# Mutating a nanobody against an archaeal ribonuclease H-like protein

The target is a 14.7 kDa ribonuclease H-like protein from Archaea, possibly a single domain of it.

Target sequence: MLNVHIDGASRGNPGLSAIGIIIMKDDKVIKEHGEFIGVKTNNQAEYEALRRALEICSDLDREVNILSDSELLINQRNLKYRIRSQELKILSRQIAALEKNYDKITYKHVPRSKNRRADYLANKALDEYQRSNQFEYIDPN

Starting nanobody, numbered sequentially rather than by an antibody scheme: QVQLVESGGGLVQAGGSLRLSCAASGFKYRPLLAYWYRQAPGKEREWVAAIEWALGFTEYADSVKGRFTISRDNAKNTVYLQMNSLKPEDTAVYYCYVISRGEYWGQGTQVTVSA

This is the structural model for those sequences.
């Protein structure tokens, strides 16, 4: 059974976005993943983090606990909230297809203070993107 | 001095099309992000479309997805919004918003869609 911390970060809503994923087994980190994902809303970034985590974990274990500080994501996956956004509906269907590869999935909300490592990876990916695409001086004429 | 100048607005019948342009001048640094926002009378300004400059990633508000296309031309430092299948509810002042080293707003262009 895996304990998977996920975070989606967006600098603006929508804005430059990245995801962070920490995969743990037996209280040991077995994989870390940070990835720039383009321009997304805050909620899209959280859903992209989940989708990517389920893709990665499908080769690792059939039982996973997903941990997120996004109340919206967790409540929507536990069927407490309806999904109104067309883009989030598309992501939700992709996630539902990935869930079929698992014997057990749980979705648990955690406070942001308990999700710092996933948050760090998302922000590191954003910082790296911005450094690689640092403002290039151009002639204003 | 950085300037953003929108053009291409006007009056159009429902179902019609318009192409908005936002010409950027005076930038010392390449843009990171460009957006189109709109503001209808009596409503708050709302985001419409966004483009990430270097790699061309785009995102759209649900209300315009499939009908509007944002693009940019690096050589001309210009952002475009192609608006198709226009509806009366698309009536608004449309604003260009660019993030580079600073944040810059255009003065807006009026789009009016008649029934």
């Amino acid at each position: 059974m895996l304990n998977v911390h996920i975070d989606g970060a967006s600098r603006g809503n929508p804005g430059l976005s990245a995801i962070g994923i920490i995969i743990m087994k037996d209280d040991k980190v077995i994989k870390e993943h940070g990835e720039f994902i383009g321009v997304k809303t805050n909620n899209q970034a959280e859903y992209e983090a989940l989708r990517r985590a389920l893709e990665i974990c499908s080769d690792l274990d059939r039982e996973v606990n997903i941990l997120s500080d996004s109340e919206l994501l967790i409540n929507q996956r536990n069927l407490k909230y309806r999904i109104r956004s067309q883009e989030l509906k598309i992501l939700s269907r992709q996630i539902a297809a990935l869930e079929k590869n698992y014997d057990k999935i749980t979705y648990k909300h955690v406070p942001r203070s308990k999700n710092r490592r996933a948050d760090y990876l998302a922000n590191k990916a954003l910082d790296e993107y911005q450094r690689s695409n640092q403002f290039e001086y151009i002639d204003p004429n | 001095q950085v300037q953003l100048v929108e053009s291409g607005g006007g009056l159009v019948q429902a179902g019609g099309s318009l192409r908005l342009s936002c010409a950027a001048s005076g930038f010392k640094y390449r843009p990171l992000l460009a957006y189109w926002y709109r503001q209808a009378p009596g409503k708050e300004r709302e985001w419409v479309a966004a483009i990430e400059w270097a790699l061309g990633f785009t995102e759209y508000a649900d209300s315009v997805k499939g009908r509007f296309t944002i693009s940019r031309d690096n050589a001309k430092n210009t952002v475009y919004l192609q608006m198709n299948s226009l509806k009366p509810e698309d009536t608004a002042v449309y604003y260009c918003y660019v993030i580079s080293r600073g944040e810059y707003w255009g003065q807006g262009t009026q789009v009016t869609v008649s029934a």

Every structure and effect on binding described here is a model's prediction, plausible perhaps, but not measured.

## Step 1: Leu32 to Gly

Leu32, in the nanobody's CDR1, rests against Phe135 in the target's C-terminal tail. Mutating it to Gly is predicted to be harmless, though no improvement, so the starting design remains the parent. Gly32 only grazes the target's Gln134 and Phe135, suggesting that this leucine contributes little here.

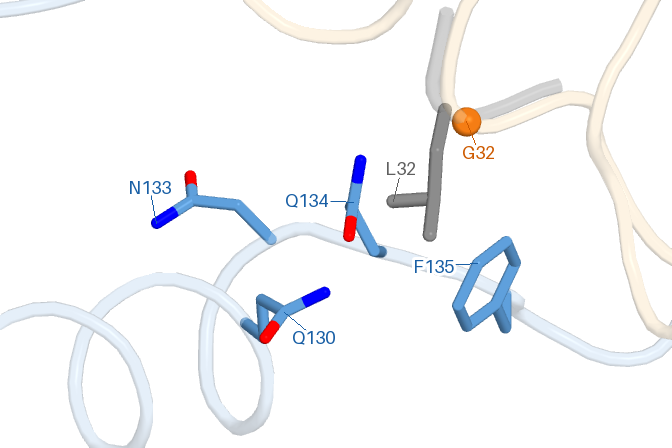
Leu32 to Gly near the target's Gln134 and Phe135, with the old side chain gray, the new one orange and target residues blue. In every panel, a dashed line is a polar contact in that particular model; the discussion ignores those that don't recur across predictions.

## Step 2: Leu55 to Met

In CDR2, Leu55 brushes the target's Phe36 and Tyr129. With Met in its place, predicted affinity holds steady and the parent stays. The flexible methionine settles against Tyr129, and the binder's Arg30 gains contact with the target's Ile138, but neither brings a clear benefit.

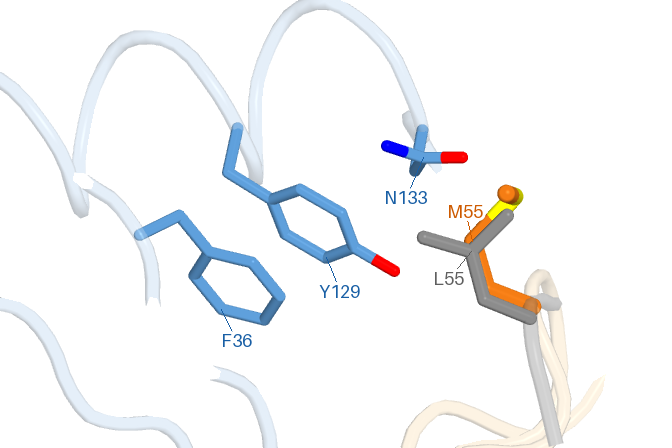
Leu55 to Met beside the target's Phe36, Tyr129 and Asn133.

## Step 3: Phe27 to Val

Phe27 of CDR1 lightly touches Ile138 and Pro140 in the target's tail. The mutation to Val is computed to be neutral and is not kept. Val27 still skims Ile138, while the binder's Arg30 picks up a hydrogen bond to the target's Asn133. A ring so loosely engaged is probably dispensable.

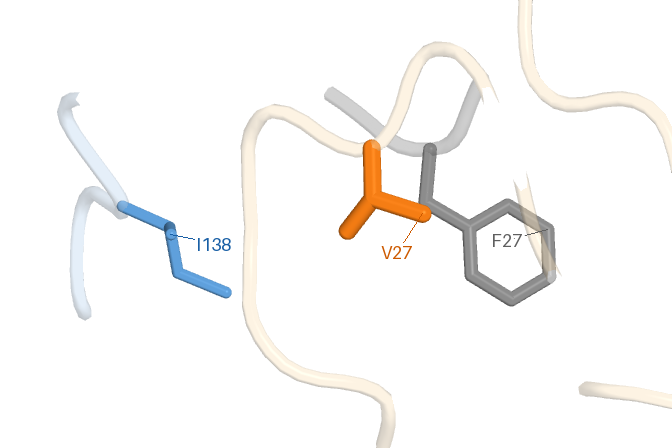
Phe27 to Val next to the target's Ile138.

## Step 4: Arg30 to Ile, Leu55 to Pro, Glu59 to Asn

Arg30 in CDR1 lies against the target's Glu136, forming a salt bridge and a backbone hydrogen bond with it. In CDR2, Leu55 is peripheral, while Glu59 contacts the target's Val39, hydrogen-bonds to Gln44 and sits near Glu87.

Replacing them with Ile, Pro and Asn is predicted to be very harmful, and the parent stays. The model cannot place this nanobody reliably. Isoleucine cannot form the salt bridge and proline may distort CDR2, but the effects cannot be separated.

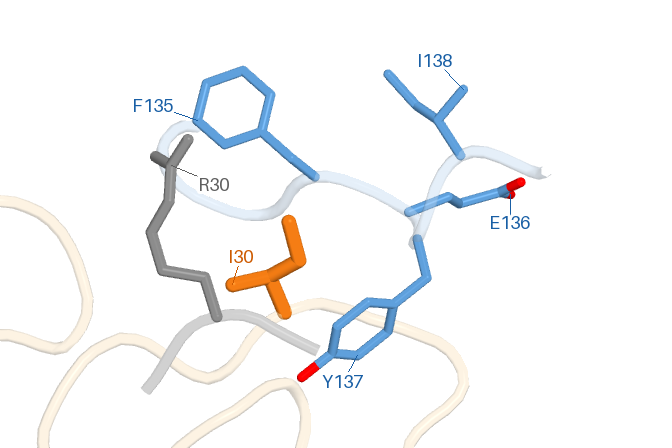
Arg30 to Ile alongside the target's Phe135, Glu136, Tyr137 and Ile138.

## Step 5: Gly26 to Ile, Leu33 to Tyr, Tyr35 to Leu

These mutations all fall in CDR1. Gly26 grazes the target's Pro140, Leu33 leans on its Leu16, and Tyr35 lies against its Pro14, hydrogen-bonding to that residue's backbone.

Predicted affinity falls steeply, and the set is discarded. No dependable binding geometry emerges. Tyrosine may be too bulky at position 33, although the lost hydrogen bond or the lost flexibility of glycine could also matter.

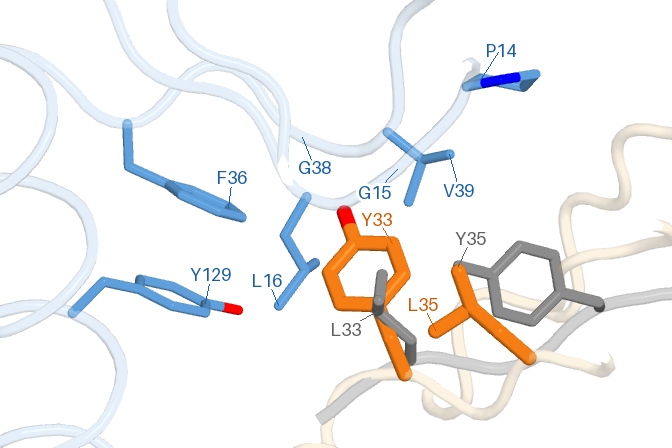
Leu33 to Tyr and Tyr35 to Leu near the target's Pro14, Gly15, Leu16 and Val39.

## Step 6: Glu59 to Leu

Glu59 in CDR2 touches the target's Val39 and hydrogen-bonds to Gln44, but holds its negative charge close to the target's Glu87. Mutating it to Leu is computed to be strongly favorable, and this design becomes the parent.

Leu59 nestles against the target's Pro14, Val39 and Lys40. The likely reason is twofold: the repulsion from Glu87 disappears, and a hydrophobic side chain now covers a largely nonpolar patch. Together these seem to outweigh the lost hydrogen bond, which may have done little more than replace one to water.

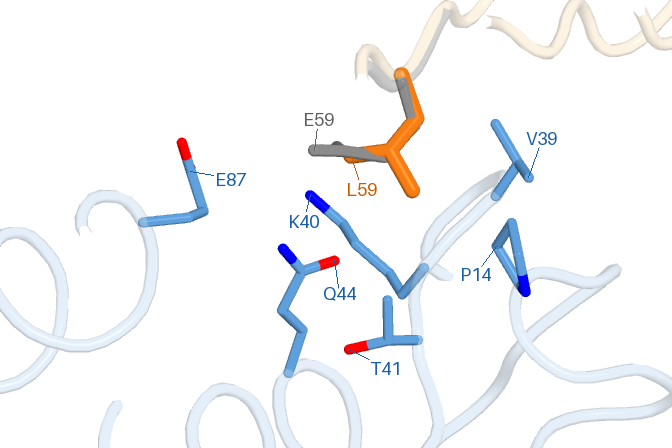
Glu59 to Leu among the target's Pro14, Val39, Lys40, Gln44 and Glu87.

## Step 7: Ala54 to Lys, Phe57 to Leu, Leu59 to Glu

Within CDR2, Ala54 contacts the target's Asn133, Phe57 covers Phe36 and Gly38 on a target strand, and Leu59 occupies the patch around Val39. The combination is predicted to be highly harmful and is dropped.

Lys54 keeps the Asn133 contact, while Leu57 only skims the strand. Glu59 regains its hydrogen bond to the target's Gln44 and forms a salt bridge with Lys40, but again lies near Glu87, as does the binder's Asp62. The binder's Leu33 also loses contact with the target's Gly15 and Val39. Given step 6, restoring the glutamate is the likeliest cause, despite its salt bridge.

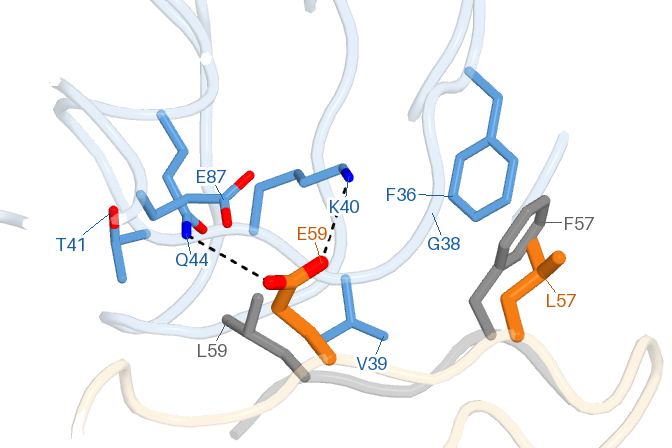
Leu59 to Glu and Phe57 to Leu near the target's Phe36, Gly38, Val39, Lys40 and Glu87.

## Step 8: Tyr35 to Phe, Ala54 to Arg, Leu59 to Arg

In the parent, Tyr35 hydrogen-bonds to the backbone of the target's Pro14, Ala54 meets Asn133, and Leu59 contacts Pro14, Val39 and Lys40. With Phe, Arg and Arg, predicted affinity falls sharply, so the parent is unchanged.

The modelled complex is too uncertain to read. Arginine at position 59 might seem to complement the target's Glu87, but it would put a charge on the nonpolar patch and beside Lys40. The other two mutations may share the blame.

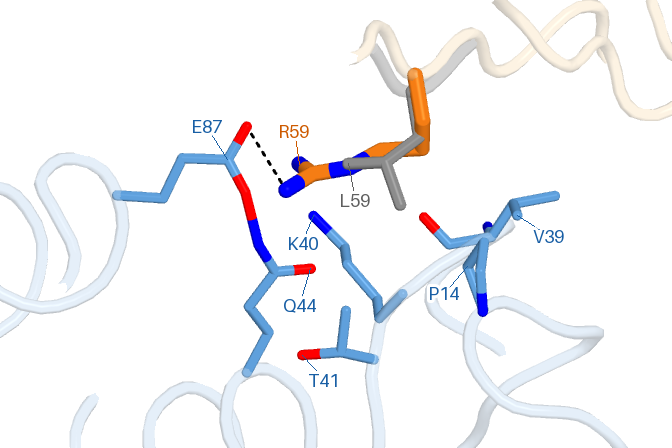
Leu59 to Arg among the target's Pro14, Val39, Lys40 and Glu87.

## Step 9: Gly26 to Tyr, Phe27 to Gln, Leu33 to Gln

In the current parent's CDR1, the Gly26 backbone hydrogen-bonds to the target's Asp139, Phe27 brushes Tyr137, and Leu33 fits against Gly15, Leu16 and Val39. These mutations are computed to be very unfavorable and are not retained.

The model finds no convincing arrangement. A polar glutamine is a plausible misfit on the hydrophobic surface under Leu33, though replacing Gly26 could also be costly.

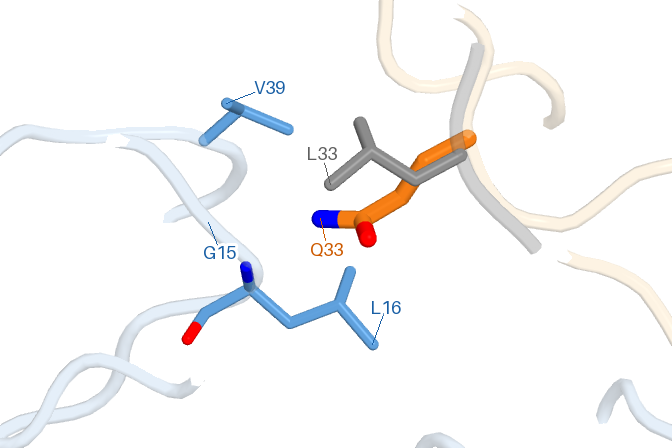
Leu33 to Gln facing the target's Gly15, Leu16 and Val39.

## Step 10: Tyr29 to Lys, Tyr35 to Phe, Arg101 to Lys

Tyr29 in CDR1 rests on the target's Phe135 and Glu136, Tyr35 engages Pro14, and Arg101 in CDR3 lies against Gln134. Predicted affinity is essentially unchanged by the three mutations, and the parent stays.

Lys29 contacts the target's Gln134 and Glu136, and Lys101 just reaches Gln134. Phe35 still meets Pro14 but cannot make the hydrogen bond, which therefore appears optional. This points to the arginines as the likelier problem in step 8.

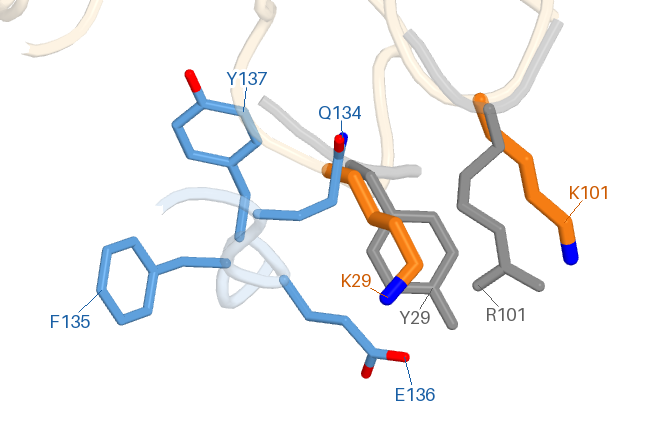
Tyr29 to Lys and Arg101 to Lys beside the target's Gln134, Phe135 and Glu136.

## Step 11: Tyr35 to Arg, Phe57 to Glu, Ser100 to Gln

Tyr35 and Phe57 present their rings to the target's Pro14 and to its Phe36 and Gly38, respectively. Ser100 in CDR3 makes a backbone hydrogen bond with the target's Gln134.

The mutations are predicted to be severely harmful and are set aside. The nanobody's placement becomes uncertain. Charged groups now replace two rings that faced nonpolar surface, and the cost of stripping water from them is a reasonable, unproven explanation.

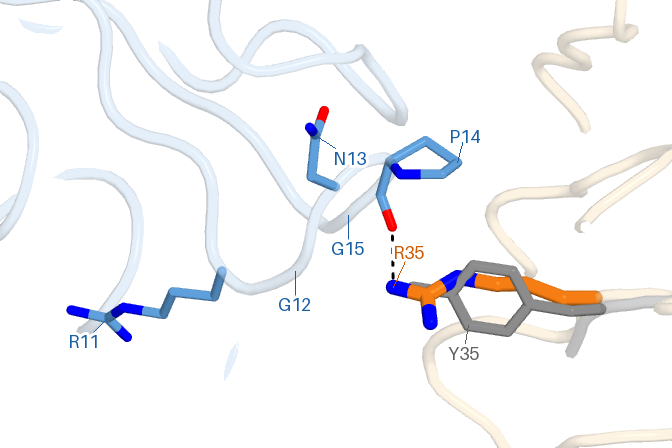
Tyr35 to Arg near the target's Asn13, Pro14 and Gly15.

## Step 12: Gly26 to Ala, Tyr29 to Ile, Leu33 to Phe

Gly26 and Tyr29 run along the target's tail, at Asp139 and at Phe135 and Glu136, while Leu33 sits on the target's Gly15, Leu16 and Val39. Predicted affinity falls a long way, and the parent stands.

Again there is no trustworthy complex to inspect. Phenylalanine is hydrophobic but may be too large for position 33. However, steps 5, 9 and 12 all mutate both Gly26 and Leu33, so either position could be the sensitive one.

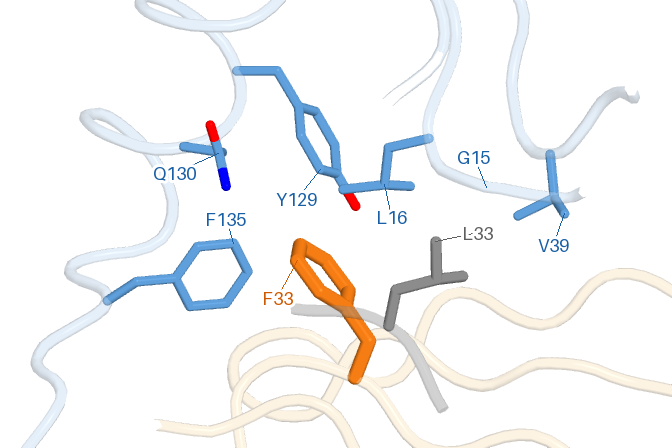
Leu33 to Phe near the target's Gly15, Leu16, Val39 and Tyr129.

## Step 13: Phe27 to Met, Phe57 to Leu, Arg101 to Lys

Phe27 grazes the target's Tyr137, Phe57 covers its Phe36 and Gly38, and Arg101 contacts its Gln134. This combination is computed to be favorable, and all three mutations pass into the new parent.

Met27 has no consistent partner, Leu57 lightly touches the target's Gly38 and Val39, and Lys101 stays against Gln134. These contacts do not explain the gain, and no single mutation can be credited. The tolerance of Leu57 does strengthen the case against Glu59 in step 7.

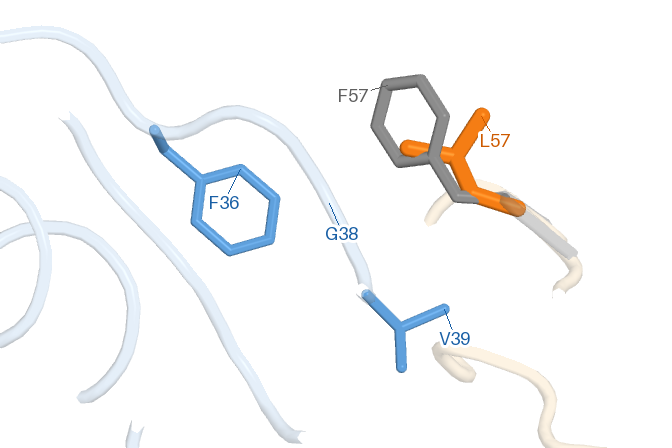
Phe57 to Leu over the target's Phe36, Gly38 and Val39.

## Step 14: Ser100 to Thr

Ser100 in CDR3 has a backbone hydrogen bond with the target's Gln134. Threonine here is predicted to be harmless but no better, so the parent is kept. The bond persists, and the added methyl group apparently finds nothing useful to touch.

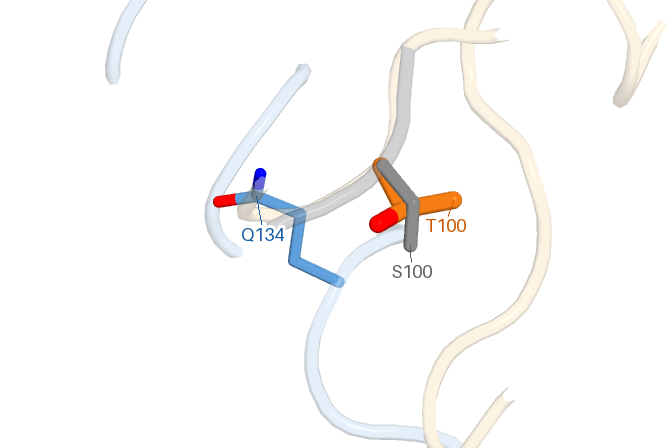
Ser100 to Thr beside the target's Gln134.

## Step 15: Met27 to Leu, Tyr35 to Ile, Ser100 to Thr

Met27 lacks a stable contact, Tyr35 lies against and hydrogen-bonds to the target's Pro14, and Ser100 bonds to its Gln134. With Leu, Ile and Thr, predicted affinity rises, and all three are kept.

Leu27 now rests against the target's Tyr137, and the binder's Ala50 gains contact with Val39. Ile35 and Thr100 only graze Pro14 and Gln134, without their hydrogen bonds. Since Thr100 alone was neutral, the benefit probably involves position 27, position 35 or both, perhaps through closer hydrophobic packing.

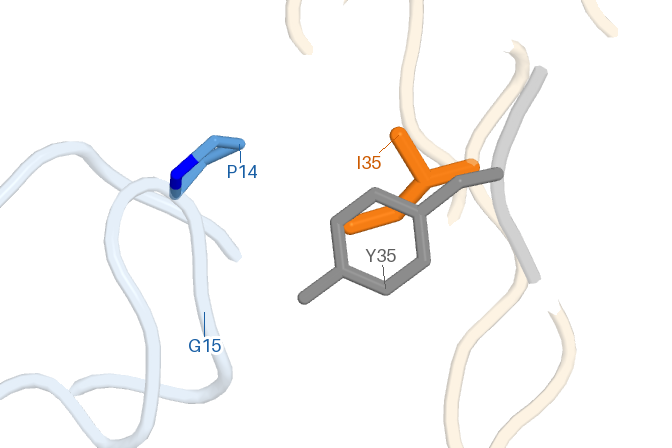
Tyr35 to Ile near the target's Pro14 and Gly15.

## The best design

The design from step 15 is the best overall, with a confidently modelled interface and a predicted affinity far above the start. It carries Leu27, Ile35, Leu57, Leu59, Thr100 and Lys101.

Final nanobody: QVQLVESGGGLVQAGGSLRLSCAASGLKYRPLLAIWYRQAPGKEREWVAAIEWALGLTLYADSVKGRFTISRDNAKNTVYLQMNSLKPEDTAVYYCYVITKGEYWGQGTQVTVSA

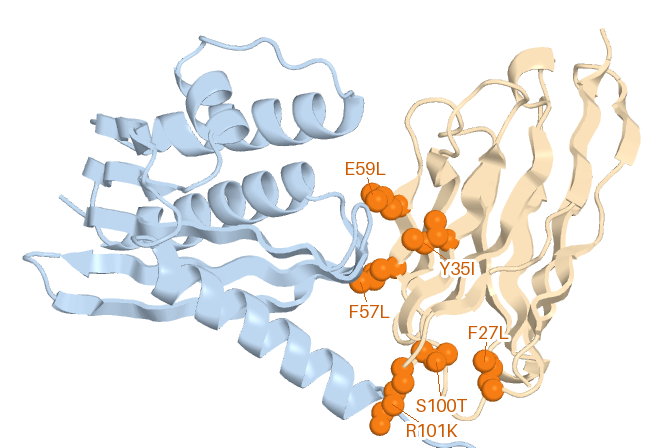
The final complex, with the target pale blue, the binder pale orange and the side chains that differ from the start as orange spheres.

## What the target wants from a binder

The predictions favor hydrophobic cover for the target's Pro14, Gly15, Leu16 and Val39, supplied by the binder's Leu33, Trp47, Ala50 and Leu59. Leucine at position 59 is the only gain traced to a single mutation.

Polar contacts, never tested on their own, flank this patch: the binder's Glu52, Asp62 and Lys65 pair with the target's Tyr129, Gln86 backbone and Glu87, respectively. CDR1 holds the target's tail through backbone hydrogen bonds from Lys28 and Arg30 and through side-chain packing, including Leu27 against the target's Tyr137.

Binder positions 27, 35 and 57 need not be aromatic, and the best design has aliphatic residues at all three. The predictions argue against glutamate at 59 and, less directly, against charges at 35, 54 and 57 or arginine at 59. They also favor leaving Gly26, Arg30 and Leu33 in place, although that evidence comes only from combined mutations.